Nanobody side chains at a site on inorganic pyrophosphatase

An aspartate in a loop of inorganic pyrophosphatase distinguished this site, offering hydrogen bonds to a nanobody binder through both its backbone and its side chain. Every structure and outcome here was computed, and no binding was measured.

Target sequence: MTSSGTVVGFEGISPCSLPLSSQASFWQALDALVASSSIIIDRPRGTAHPRYADDIYPLDYGYLQETSSNDGSGIDVWVGTQAKKNVCAIIVAIDLHKRDSEIKILLGCTLEEKHIILERHNQGKQSAILIEAKVEEV

Starting binder sequence: EVQLVESGGGLVQAGGSLRLSCAASGFTVDGTNMGWYRQAPGKQRVVVASIFLFNFQVYPDSVKGRFTISRDNAKNTVYLQMNSLKPEDTAVYYCAKQGFSYGGESHWGQGTQVTVSS

A model of the two together, with the target as the first chain:
Amino acid sequence: MTSSGTVVGFEGISPCSLPLSSQASFWQALDALVASSSIIIDRPRGTAHPRYADDIYPLDYGYLQETSSNDGSGIDVWVGTQAKKNVCAIIVAIDLHKRDSEIKILLGCTLEEKHIILERHNQGKQSAILIEAKVEEV
Amino acid sequence: EVQLVESGGGLVQAGGSLRLSCAASGFTVDGTNMGWYRQAPGKQRVVVASIFLFNFQVYPDSVKGRFTISRDNAKNTVYLQMNSLKPEDTAVYYCAKQGFSYGGESHWGQGTQVTVSS
Repeated sequence: MTSSGTVVGFEGISPCSLPLSSQASFWQALDALVASSSIIIDRPRGTAHPRYADDIYPLDYGYLQETSSNDGSGIDVWVGTQAKKNVCAIIVAIDLHKRDSEIKILLGCTLEEKHIILERHNQGKQSAILIEAKVEEV
Repeated sequence: EVQLVESGGGLVQAGGSLRLSCAASGFTVDGTNMGWYRQAPGKQRVVVASIFLFNFQVYPDSVKGRFTISRDNAKNTVYLQMNSLKPEDTAVYYCAKQGFSYGGESHWGQGTQVTVSS
């Protein structure tokens, strides 16, 4: 065998040889997007909506800088109170007034915080579902 | 149909405590986002306490640790406990069923005067 030769690289890597779960690629992509983006909080927890004084943000709300959503601004994020700010869920919202859909990323939200956010996105002409991330078991 | 009636305001010395009540009718306070707001003379109405699902509470720094929002679902009533009151807490206090920017309804009470003397 070559004792001083070239290091032999991975041989025969196929798409099927990667240890991925059925949903892992989607959540890994969200993790990568969040990890590579700056989070801008433009609606701090406890502040009012700029047009509706009685609409108070229960958690920090903002967006991922240098990303795009359907309205041309960054992808929206909600930031919960857990110490680890990992991607824990998404909201998929349909707005019948705007006739659009959006994804909102939840970072470090408790179960109660997820429900509070989901309820907020199911008001008026907006309807939403929450999809929990498939996190490591243990 | 929706009514909110505040009570419990009055005159109190600085350092004192006061508990405001908001009797609700036409909806249940359980599971409804509720808030307390105040308006000092010549100033805009500002939020001082909010309560969400699961009694999740949010306060601005100016009152955090001194004010507590709560609800009694059996009485369909929301409370604001105000402790360590300061003259700058003097305002008309309003209870509200909070709305949302996406077409949620909001409703306000008539207000109750709180005056904190030095």

Numbering runs sequentially along each chain, without an antibody scheme. The aspartate, target D54, met the binder's CDR3 loop, while CDR2 lay across target I56, P58 and the helix carrying I116. All mutations were in the binder.

1. With F56->L introduced in CDR2, the predicted verdict for binding was improvement. The phenylalanine had touched target R45, P58, L59, E113 and I116, whereas leucine kept only P58 and I116. Withdrawing a nonpolar ring from the charged R45 and E113 may have helped. This design became the running best.

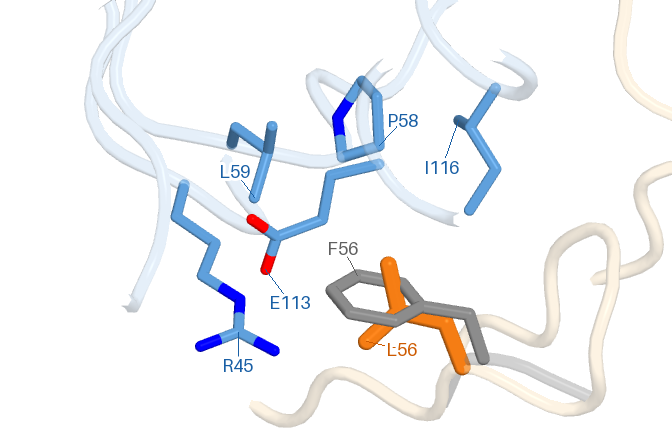
F56->L, with the old side chain gray, the new one orange, and target R45, P58, L59, E113 and I116 blue. The close-ups each come from a single predicted structure, whose polar contacts are dashed; the text goes by what most predictions agree on, which may be fewer bonds.

2. The computed verdict on F52->W in CDR2 was much worse binding. Phenylalanine had rested on target I56 and P58, but the tryptophan design could not be placed reliably. The larger indole perhaps did not fit this nonpolar patch.

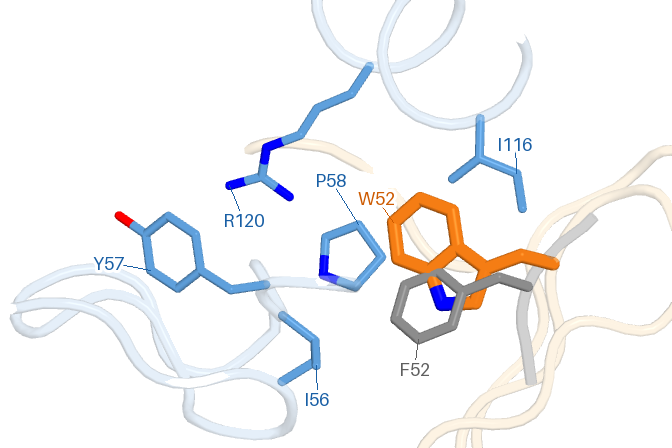
F52->W beside target I56, P58 and I116.

3. For G103->L in CDR3, the call was that predicted binding stayed about flat. Both residues only grazed target G124. Nearby, binder F100 and S101 gained hydrogen bonds to target D54 but lost packing elsewhere, possibly an even trade. The mutation was not kept.

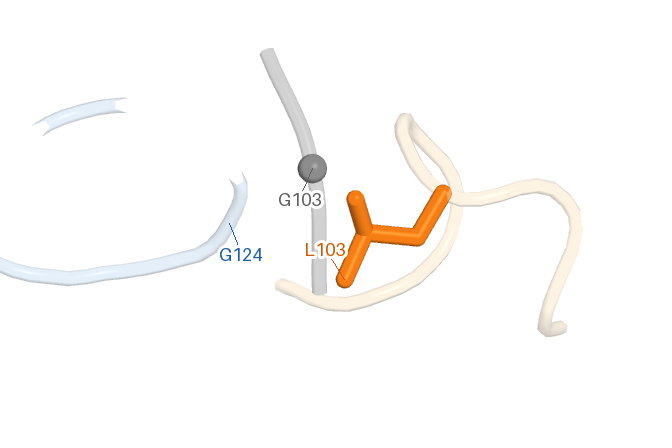
G103->L near target G124, with the old binder laid onto the new pose.

4. S106->R in CDR3 was expected to lower affinity sharply. Serine had hydrogen-bonded to target D54, and arginine left no dependable model of the complex. Although its charge complements aspartate, it was probably too long for such close quarters.

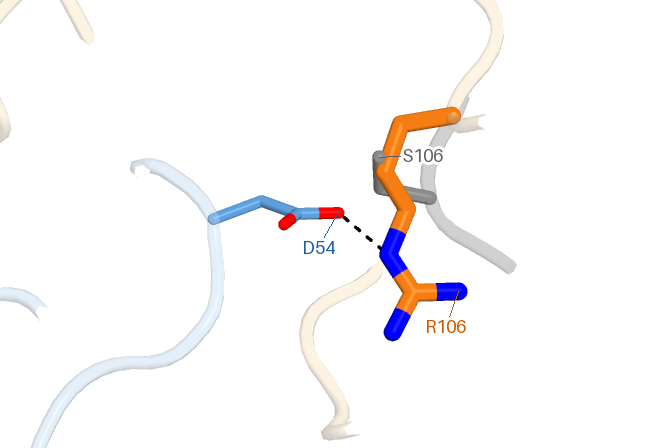
S106->R beside target D54.

5. With L56->R introduced, the predicted verdict was severe impairment of binding. Leucine had lain against target P58 and I116, while the arginine design found no convincing placement. A positive charge plausibly suited neither those nonpolar residues nor the nearby target R45.

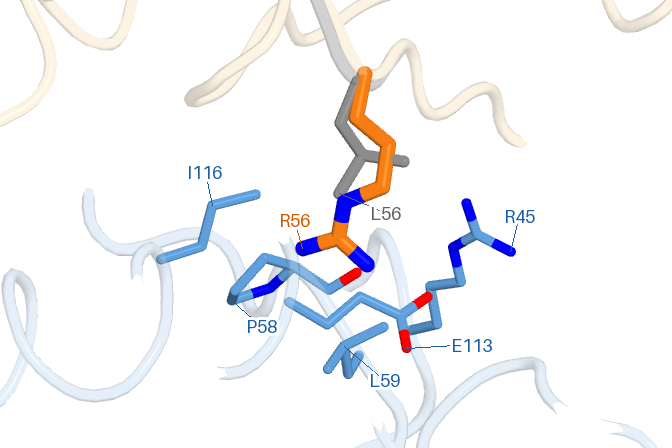
L56->R laid onto the earlier design's pose, near target R45, P58, E113 and I116.

6. The modelled verdict on F54->V in CDR2 was worse binding. The ring had spanned E112, H115 and I116 on the target helix, and valine no longer reached H115. The shorter side chain presumably covered too little of the helix.

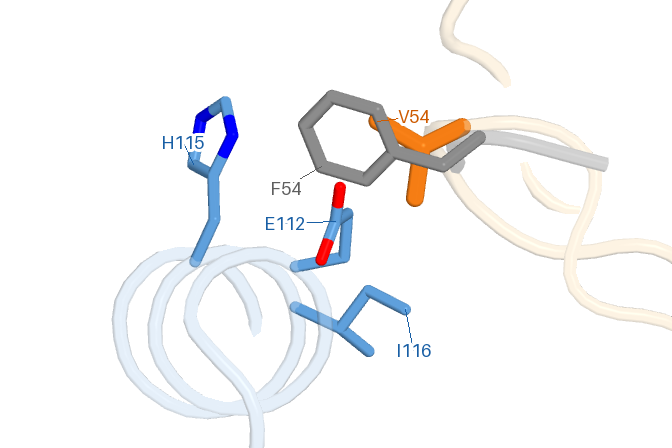
F54->V facing target E112, H115 and I116.

7. For F100->Y in CDR3, the call was that predicted binding went up. Both rings lay against target R120 and Q123, so the contacts did not explain the gain, though a hydroxyl may suit such polar surroundings. This design, carrying L56 and Y100, became the running best.

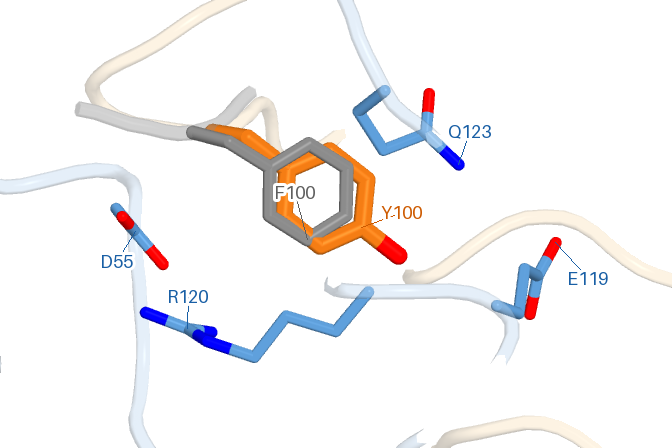
F100->Y among target D55, E119, R120 and Q123.

8. S101->P in CDR3 was expected to lower affinity. Serine had hydrogen-bonded to target D55 through both backbone and side chain. Proline touched target H49, Y52 and D55 but, lacking an amide hydrogen and a hydroxyl, made neither bond, a likely cause of the decline. Binder Y37 and Y102 also lost hydrogen bonds to the target backbone.

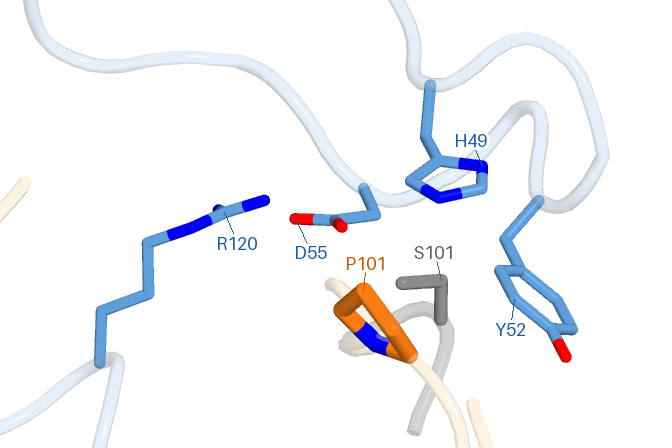
S101->P beside target H49, Y52 and D55.

9. With Y100->R introduced, the computed verdict was a large impairment of binding. Tyrosine's packing against target R120 and Q123 gave way to a complex too uncertain to interpret. Repulsion from target R120 may have contributed.

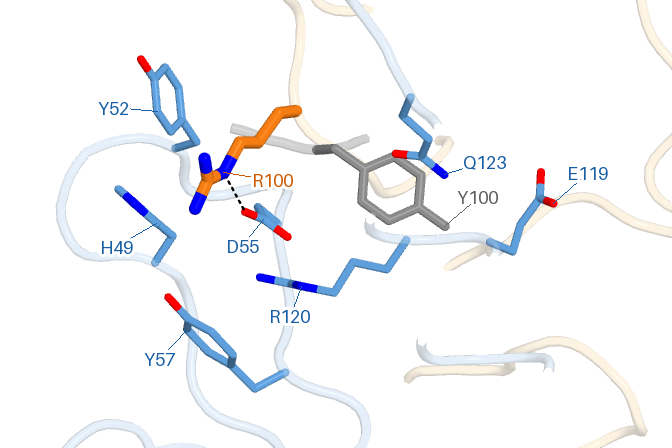
Y100->R among target D55, E119, R120 and Q123.

10. The predicted verdict on Y100->A was far weaker binding. Alanine lost target R120 and scarcely reached Q123, while binder S101 and Y102 each gave up a hydrogen bond. This suggested that the ring also braced the neighboring stretch of CDR3.

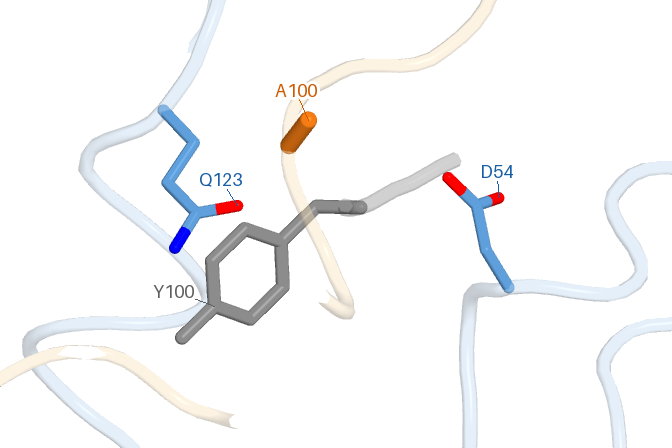
Y100->A near target D54 and Q123, with the old binder laid onto the new pose.

11. For Y100->E, the call was that modelled binding went down. Packing against target R120 and Q123 disappeared, and the glutamate's backbone hydrogen-bonded to target D54 instead. Binder Y37 and S101 also gained bonds to that aspartate, which may have cushioned the loss of the ring.

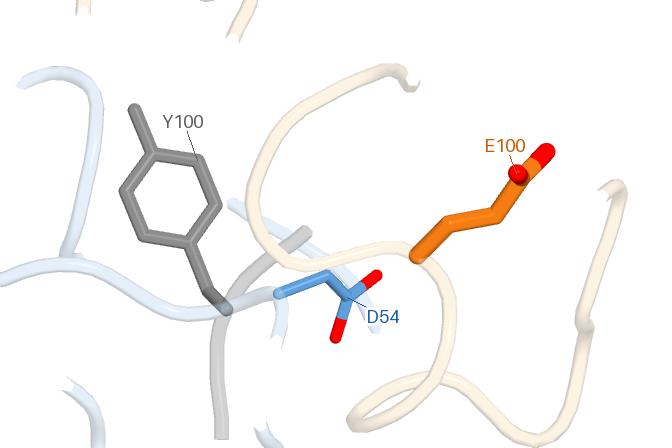
Y100->E near target D54, with the old binder laid onto the new pose.

12. F52->N was expected to lower affinity greatly. Phenylalanine had covered target I56 and P58, and no trustworthy arrangement emerged with the small, polar asparagine. Together with the tryptophan result, this implied a need for both nonpolar character and a close fit in size.

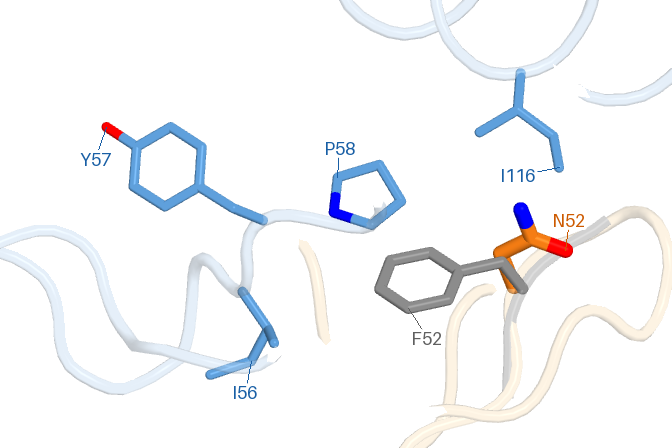
F52->N laid onto the earlier design's pose, near target I56, P58 and I116.

13. With Y100->L introduced, the predicted verdict was heavily impaired binding. Leucine touched target D55 in place of R120 and Q123, and binder S101 came away from target H49 and Y52. A branched, nonpolar side chain apparently could not stand in for the flat ring.

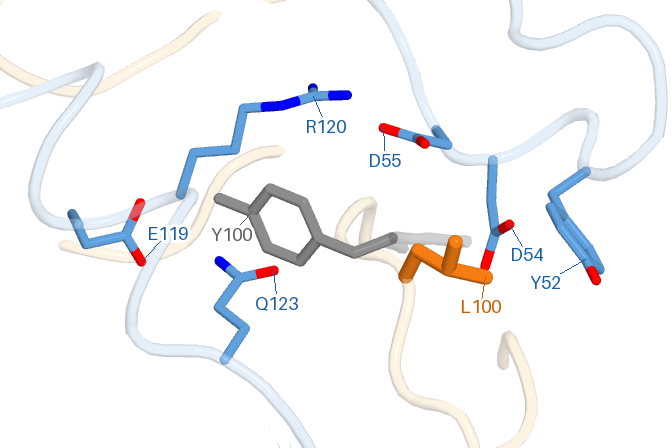
Y100->L among target Y52, D55, R120 and Q123.

14. The computed verdict on Y100->M was much poorer binding. Methionine still reached target R120 and Q123, yet binder S101 lost its packing against target H49 and Y52 and a hydrogen bond to D55. A flexible chain perhaps met the same partners without supporting the loop.

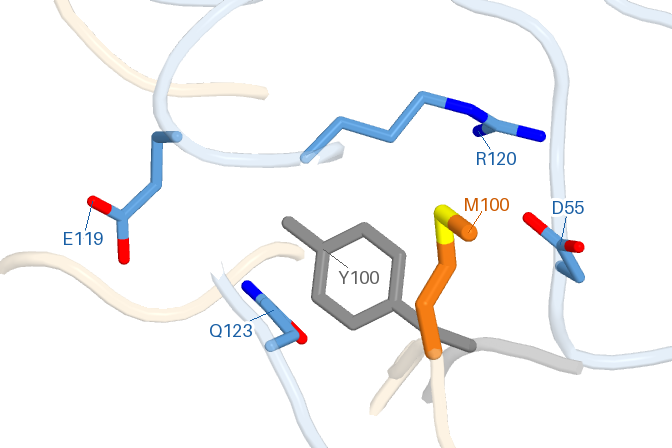
Y100->M beside target D55, E119, R120 and Q123.

15. For L56->Y, the call was that predicted binding went up. In the running best, leucine had touched only target I116. Tyrosine kept that contact and added packing and hydrogen bonds with target R45 and E113. Its hydroxyl probably satisfied these charged residues as the original phenylalanine could not, outweighing losses elsewhere, including binder Y102's bond to the backbone of target R120. This design became the running best.

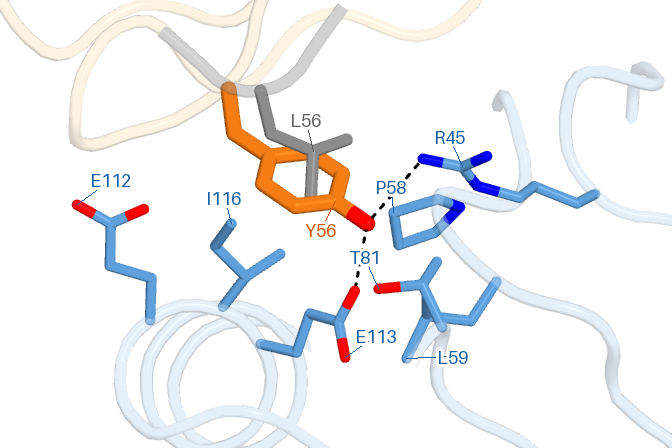
L56->Y among target R45, P58, E113 and I116.

16. Y100->H was expected to lower affinity steeply. Histidine retained the contacts with target R120 and Q123, and little changed elsewhere, leaving the size of the drop unexplained. Its smaller, more polar ring may have packed less effectively.

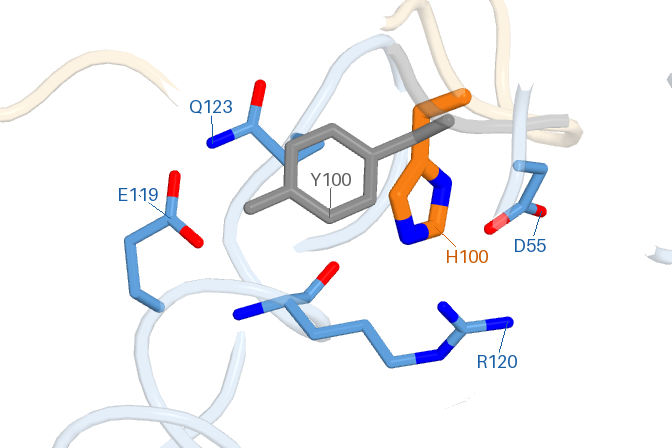
Y100->H facing target D55, E119, R120 and Q123.

17. With V58->D introduced in CDR2, the modelled verdict was severe impairment of binding. Valine had nestled against target R45 and P58, whereas the aspartate design had no credible position on the target. Burying a carboxylate beside proline probably cost more than attraction to the arginine could repay.

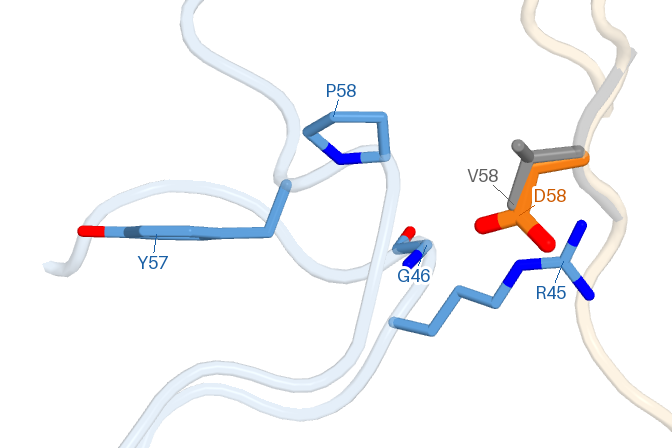
V58->D laid onto the earlier design's pose, near target R45, G46 and P58.

The overall best was design 15, which differed from the start by F56->Y and F100->Y and was predicted, with a confidently modelled interface, to bind far better.

Final binder sequence: EVQLVESGGGLVQAGGSLRLSCAASGFTVDGTNMGWYRQAPGKQRVVVASIFLFNYQVYPDSVKGRFTISRDNAKNTVYLQMNSLKPEDTAVYYCAKQGYSYGGESHWGQGTQVTVSS

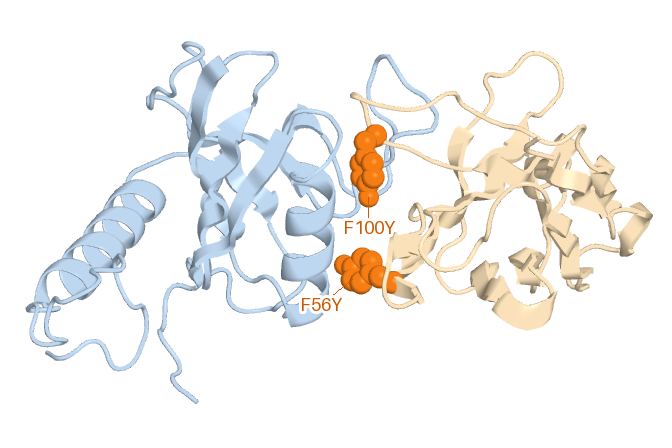
The whole final complex, with the target pale blue, the binder pale orange, and binder Y56 and Y100 as orange spheres.

In CDR2, the predictions favored closely fitted, largely nonpolar side chains: binder F52 over target I56, P58 and I116, binder F54 along the helix, and binder V58 against target R45 and P58. At binder position 56 they preferred tyrosine, which combined packing with hydrogen bonds to target R45 and E113.

In CDR3, they favored tyrosine at binder position 100, against target R120 and Q123, and small hydrogen-bonding serines at binder positions 101 and 106, facing target D55 and D54 respectively. On the binder, they argued against tryptophan or asparagine at 52, a shorter side chain at 54, proline at 101, and every alternative to tyrosine tried at 100. The charged side chains tried at 56, 58, 100 and 106 all lowered predicted binding, even with an opposite charge nearby on the target.